A nanobody against a PemK/MazF toxin from Frankia

The target was a PemK/MazF family toxin from a type II toxin-antitoxin system of Frankia sp. CiP3. The site combined strands and neighbouring loops, with nonpolar side chains among several arginines and acidic residues. All structures and effects on binding described here were computed, and none was measured.

Target sequence: MTPGEVLLVDLEPVTGNEQGGLRPAVVISNTGYDQLVAGRLLVVCPITSRDRELAHHVPVTRAPTHRLNRPSWVMCEQPRTISSRRVNRSLGTLTPADVDRVATVVHRLLHRG

Starting nanobody: QVQLVESGGGLVQSGDSLRLSCTASGRTFSILLTGWYRQAPGKRRELVADITDDDNTNYADSVKGRFTISRDNTKDTVYLQMNSLKPEDTAVYYCNARLWGSRVQYWGKGTQVTVSS

A model of the two together, with the target as the first chain:
């Protein structure tokens, strides 16, 4: 699994504002981590089909490299570590520009002001 | 909030073909994944094939090359074309639907497929 790969995943029931259920998600963990855990774990951000007009929800650019057929936004504030057993299938890869935007927003959320 | 109705099952001979249909009603806009499962007597229900709302397909190894899943976007219907049927394909075939953001699965009542030697 590489950063920017879009996966159809089954997220467990959650509490609060966490996203659950069957949905697309984008991989944000790097290949070094994937090799370290022998492909058993990955870190993903869930994708929503609702535009909430939030700066930390990155819109997905339509491209032939992925199979998202609805307007989509990456929820960068909700990174989740999941077992690779939750992955149903790959839906392709985000554009390099969108991968960079997602990475930038995730990094901003992890750093002090 | 989704109802699924299967049709197309029956009794056929080895080597024959059948086409199963699954028609959805209700909140069909939210369906993300539709699939076919089967259960033979004394066995666990197993995935046969499924298809996403963007026509991404997946198949069990035992049916690859013989079965084809497809969608008709205008009719909320998913088809399973079953070619080169074998006695081991004998089972009740169930339609399943899963919605975006939900862990709830919707099931049809099933349709019997019987393949005689």
């Amino acid at each position: 699994m590489t950063p920017g790969e879009v996966l159809l995943v089954d997220l467990e029931p959650v509490t609060g504002n966490e996203q659950g259920g069957l949905r697309p998600a984008v991989v944000i963990s790097n290949t070094g981590y994937d090799q370290l855990v022998a492909g058993r774990l990955l870190v993903v951000c869930p994708i929503t089909s609702r535009d909430r007009e939030l700066a930390h929800h990155v819109p997905v650019t339509r491209a032939p490299t992925h199979r998202l057929n609805r307007p989509s936004w990456v929820m960068c504030e909700q990174p989740r570590t999941i077992s690779s057993r939750r992955v149903n299938r790959s839906l392709g890869t985000l554009t390099p520009a969108d991968v960079d935007r997602v990475a930038t927003v995730v990094h901003r959320l992890l750093h002090r002001g | 909030q989704v109802q699924l109705v299967e049709s197309g099952g029956g009794l056929v001979q080895s080597g024959d073909s059948l086409r199963l249909s699954c028609t959805a009603s209700g909140r069909t806009f939210s369906i993300l994944l539709t699939g076919w499962y089967r259960q033979a007597p004394g066995k666990r229900r197993e995935l046969v094939a499924d298809i996403t709302d963007d026509d991404n397909t997946n198949y069990a190894d035992s049916v690859k090359g013989r079965f084809t899943i497809s969608r008709d976007n205008t009719k909320d219907t998913v088809y399973l074309q079953m070619n080169s049927l074998k006695p081991e394909d004998t089972a009740v075939y169930y339609c399943n639907a899963r919605l975006w953001g939900s862990r709830v699965q919707y099931w049809g009542k099933g349709t019997q497929v019987t393949v005689s030697s």

Residues are numbered sequentially along each chain, without an antibody scheme. Every swap was in the nanobody, and each mutant was compared with the parent sequence, meaning the best design up to that point.

The first mutant was L32F, in CDR1, where the leucine lay against the target's L8 and L22. It was far less likely to bind, by the model, and had no reliable docked position. The rigid aromatic ring was probably too bulky for this spot.

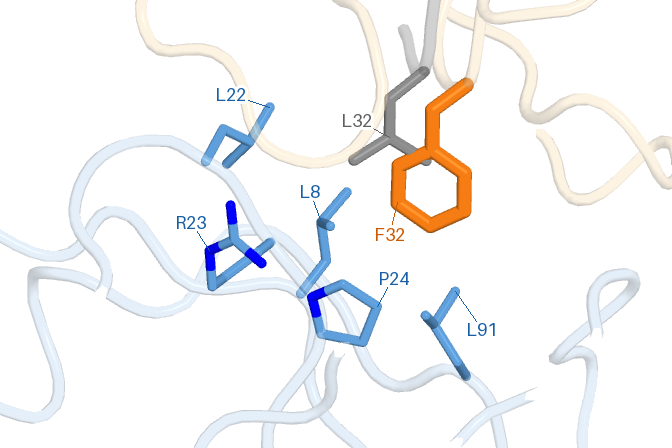
L32F near the target's L8, L22 and P24, with the old side chain gray, the new one orange and target residues blue. Only one of the repeated predictions is pictured each time, with dashes for its possible hydrogen bonds; the text counts only contacts that most of the models share.

L32I replaced the same leucine with its isomer. This swap was predicted to stabilize the complex and entered the parent sequence. Isoleucine kept the target's L8 and L22 and also reached P24, while the nanobody's W100 gained a hydrogen bond to the backbone of target I47. Branching nearer the backbone apparently suited this nonpolar patch.

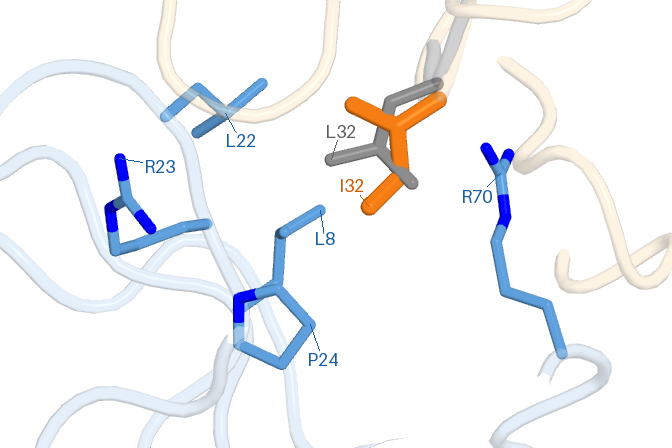
L32I beside the target's L8, L22 and P24.

In CDR3, R98Y replaced an arginine that formed a salt bridge with the target's D10 and leaned on L22. The model judged the mutant less likely to bind. Tyrosine still touched L22, but the salt bridge was gone, and the nanobody's N56 no longer packed against target R89. The missing charge was the likeliest cause.

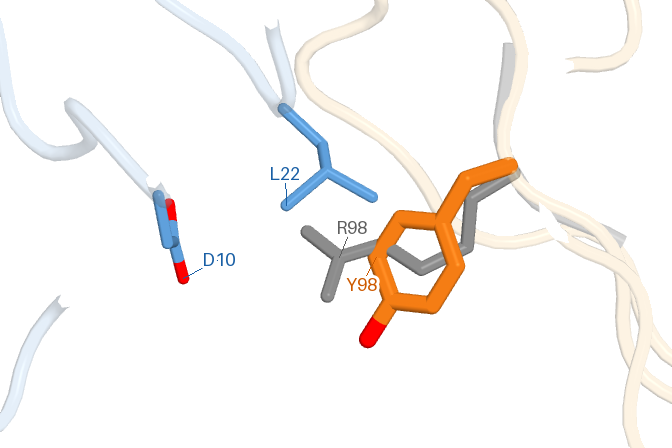
R98Y with the target's D10 and L22.

T52D changed a CDR2 threonine that rested against the target's R89. The prediction was a strongly destabilized complex, with no dependable pose. An acid beside an arginine looks attractive, but the nanobody's D50 already paired with R89, and another charge may have been costly to bury near target L8 and L91.

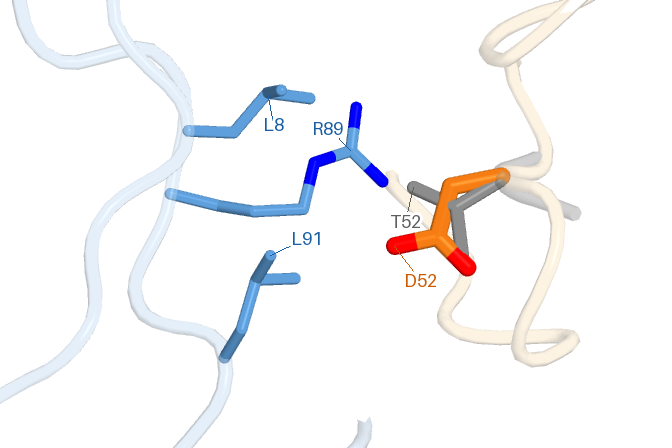
T52D, overlaid on the parent's pose, with the target's L8, R89 and L91.

I32G removed the side chain that touched the target's L8, L22 and P24. Binding became much less likely, by the model, which could not place the nanobody with confidence. Glycine presumably left the patch uncovered and loosened the loop. Taken with the phenylalanine result, this suggested a need for a medium-sized aliphatic residue.

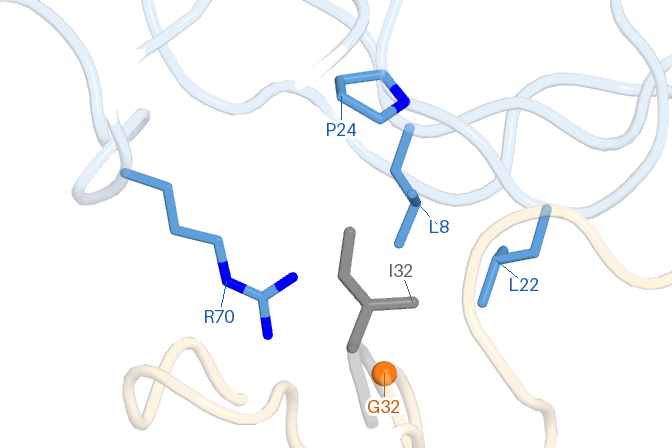
I32G with the target's L8, L22 and P24.

N58Q lengthened a CDR2 asparagine that only grazed the target's R89. Predicted stability was essentially unchanged, so the parent sequence stood. Glutamine did reach far enough to pack against R89, but that contact alone seemed to be worth little.

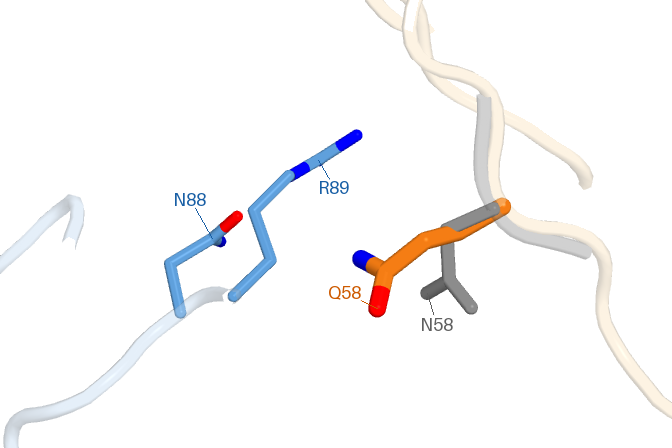
N58Q near the target's N88 and R89.

F29Y added a hydroxyl to a CDR1 residue whose backbone hydrogen-bonded to the target's R70. The mutant was about as likely to bind as its parent, by the model, and was not kept. The bond survived, as one would expect of a main-chain contact.

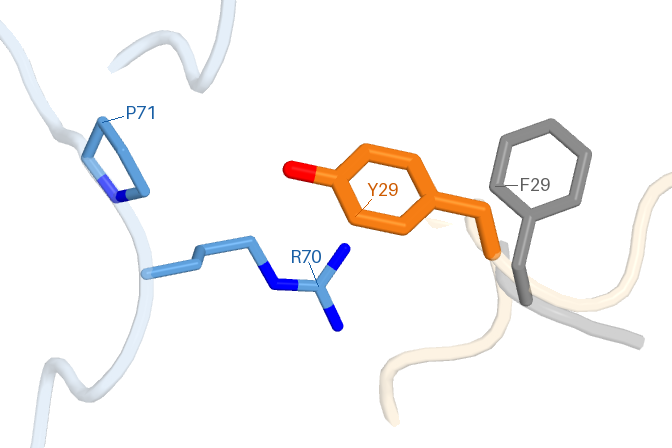
F29Y beside the target's R70 and P71.

L33Y put an aromatic ring in place of a CDR1 leucine that lay on the target's L22. It was predicted to destabilize the complex severely, and no convincing arrangement emerged. Leucine against leucine was probably a close nonpolar fit that a larger, partly polar side chain could not reproduce.

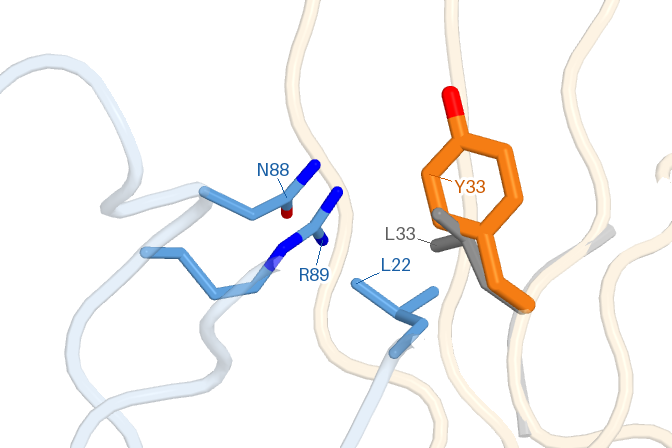
L33Y with the target's L22, N88 and R89.

The next mutant combined N56Q and N58Q in CDR2. N56 packed against the target's R89 and hydrogen-bonded to it through both side chain and backbone, while N58 just brushed it. The pair was more likely to bind, by the model, and both swaps joined the parent sequence. Q56 lay against target R67 and R89 and exchanged the R89 hydrogen bonds for one to the backbone of S90, while Q58 packed on R89. Since N58Q alone had been neutral, the longer reach at 56 plausibly mattered, although the two may have cooperated.

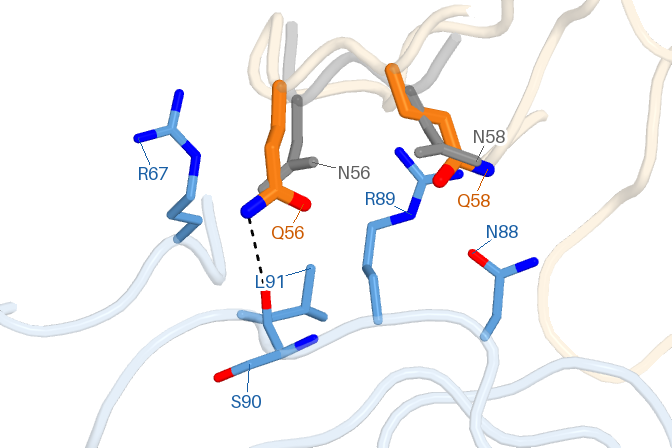
N56Q and N58Q with the target's R67, R89 and S90.

T52F returned to the threonine that sat against the target's R89. A large loss of stability was predicted. The ring contacted target L8 and L91 instead, and the surrounding contacts shifted. The nanobody's D53 gained packing on R70 and its S102 a backbone bond with L22, but I32 lost L8, D54 lost its backbone bond to R67, and Q56 came away from R89. The ring seemed to win its place at its neighbours' expense.

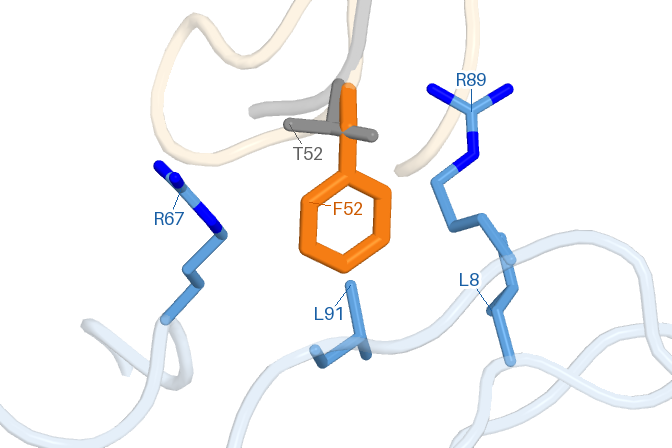
T52F among the target's L8, R67, R89 and L91.

T52V and D55F came together in CDR2, replacing that threonine on the target's R89 and an aspartate that scarcely reached R67. This mutant was less likely to bind, by the model. Valine still met R89 and phenylalanine lay on R67, but the nanobody's D53 lost its backbone bond to N69, and D54 lost its backbone bond and packing with R67. Either swap could have disturbed this acidic loop.

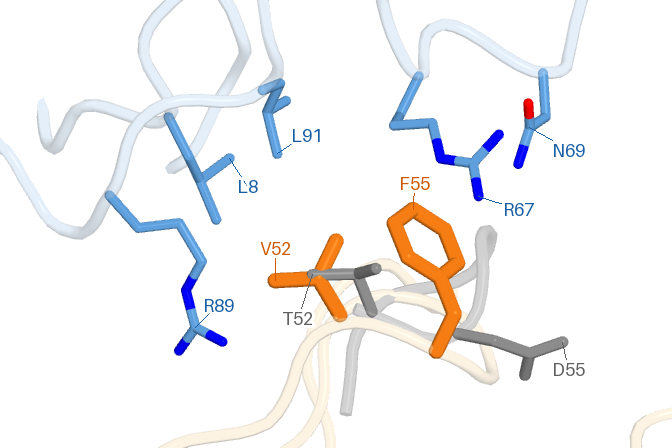
T52V and D55F with the target's R67, N69 and R89.

L33K was paired with D54S. The leucine touched the target's L22, while the CDR2 aspartate packed against R67 and N69 and held R67 by a salt bridge and a backbone hydrogen bond. Together they were predicted to destabilize the complex greatly, leaving no trustworthy pose. Putting a charge on a nonpolar contact and removing a salt bridge were both plausible causes, and could not be separated.

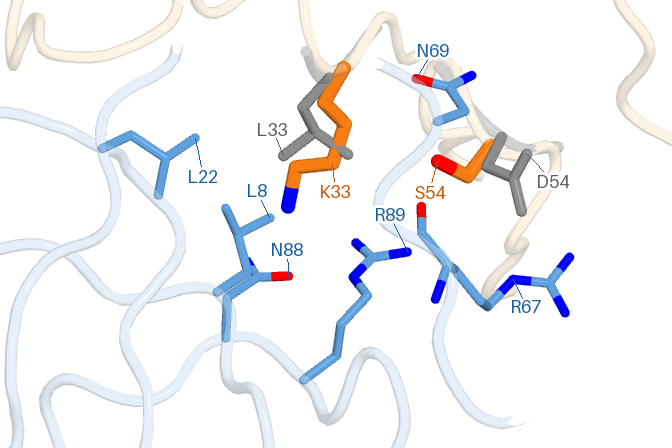
L33K and D54S, overlaid on the parent's pose, with the target's L22, R67 and N69.

T57M altered a CDR2 threonine that made only glancing contact with the target's R89. The model saw no real change in the likelihood of binding, and threonine stayed. Methionine was just as marginal to R89, suggesting that extra length found nothing to engage.

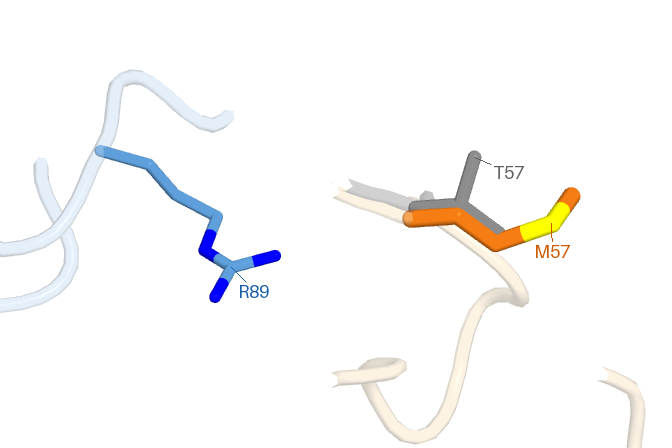
T57M near the target's R89.

Another mutant carried I31L in CDR1 and R103E in CDR3. The backbone of I31 hydrogen-bonded to the target's R70, and R103 packed against E12 and formed a salt bridge with it. By the model, binding was far less likely, and the docking was uncertain. Glutamate facing E12 would turn attraction into repulsion, although I31L may also have contributed.

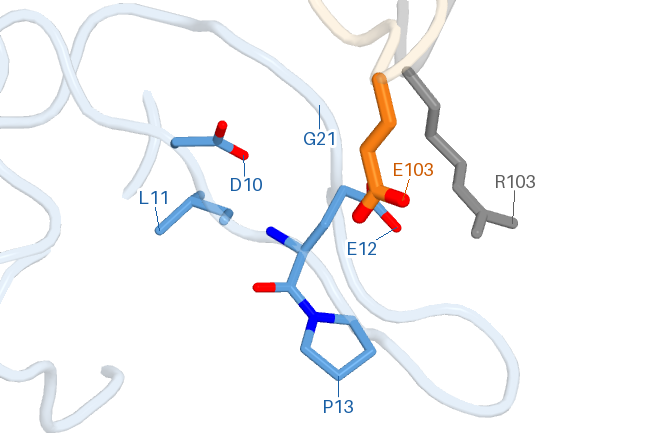
R103E, overlaid on the parent's pose, with the target's D10 and E12.

I31Q and S102L changed the same isoleucine, with its backbone bond to the target's R70, and a CDR3 serine that lightly touched G21 and L22. The complex was predicted to be much less stable, and no credible pose was found. The parent's contacts did not explain this, though either swap might have altered a loop's shape.

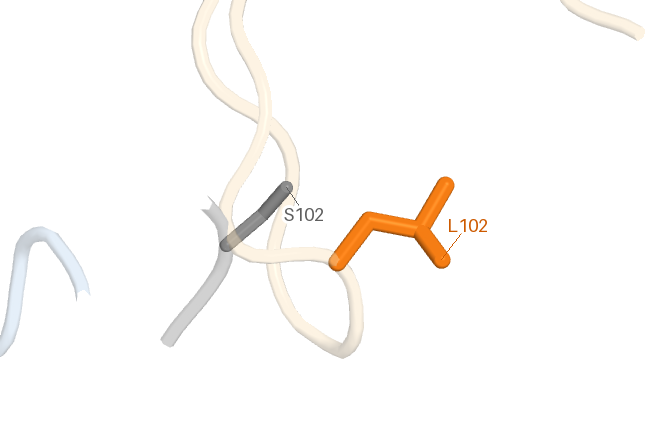
S102L, overlaid on the parent's pose, with no target residue close enough to be drawn.

F29Y was then combined with T57P. F29 bonded through its backbone to the target's R70, and T57 lay at the fringe of R89. The pair was predicted to stabilize the complex and became part of the parent sequence. Both contacts were unchanged, so they offered no explanation. F29Y had been neutral in an earlier parent, and proline may have stiffened CDR2 in a way methionine could not, but T57P was never tried alone.

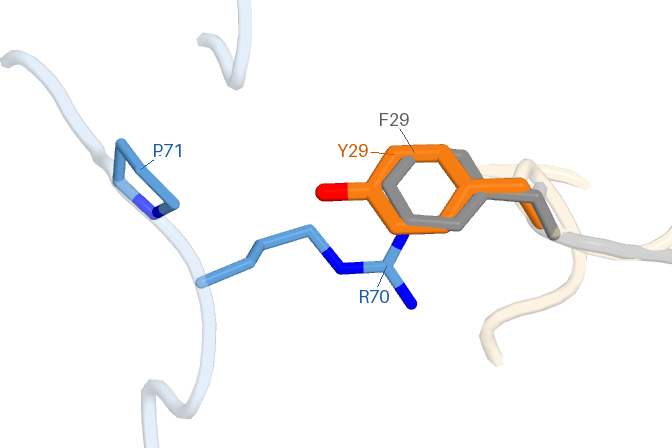
F29Y, from the mutant also carrying T57P, with the target's R70 and P71.

S30F enlarged a CDR1 serine that made faint contact with the target's R70. The swap made binding less likely, by the model, and was dropped. Phenylalanine only skimmed target S49 and R70, so it probably added exposed nonpolar surface with little packing in return.

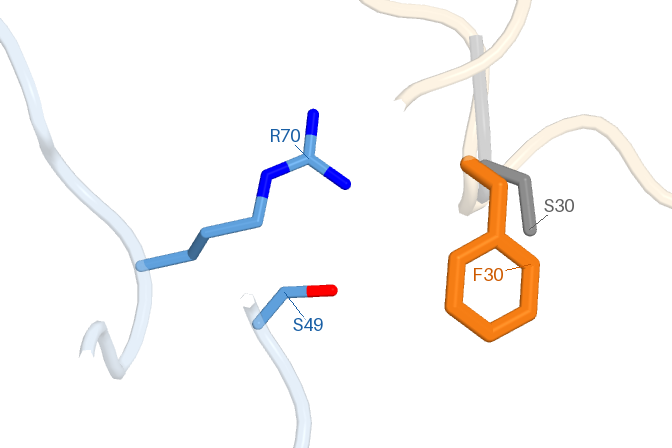
S30F near the target's S49 and R70.

The best design overall carried F29Y, L32I, N56Q, T57P and N58Q. It was far more likely to bind than the starting nanobody, by the model, although confidence in its predicted interface was only moderate.

Final nanobody: QVQLVESGGGLVQSGDSLRLSCTASGRTYSIILTGWYRQAPGKRRELVADITDDDQPQYADSVKGRFTISRDNTKDTVYLQMNSLKPEDTAVYYCNARLWGSRVQYWGKGTQVTVSS

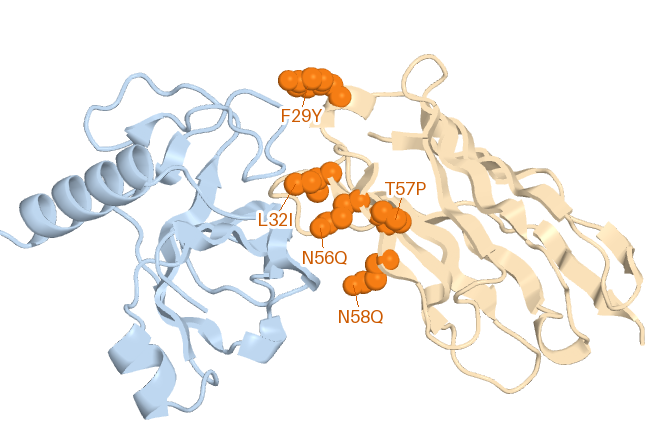
The whole final complex, with the target pale blue, the nanobody pale orange and side chains that differ from the start as orange spheres.

The predictions favored medium-sized aliphatic residues over the target's L8, L22 and P24, with isoleucine at nanobody position 32 and leucine at 33. Beside them, the nanobody's W100 lay against target P24, I47, T48, S49 and R70, and G101 paired with the backbone of L22, though neither was varied. Around this core the modelled interface matched charges: the nanobody's R98 and R103 met target D10 and E12, while its D50, D53 and D54 met R89, R70 and R67. Only R98 among these was tested alone. Main-chain bonds from positions 29 and 31 also held target R70.

In CDR2 the predictions favored keeping the small, neutral threonine at 52 and placing glutamines at 56 and 58 along the target's R89, with proline at 57 in company with tyrosine at 29. They argued against aromatic rings at 30, 32, 33 and 52, glycine at 32, an acid at 52, and swaps that gave up an existing salt bridge.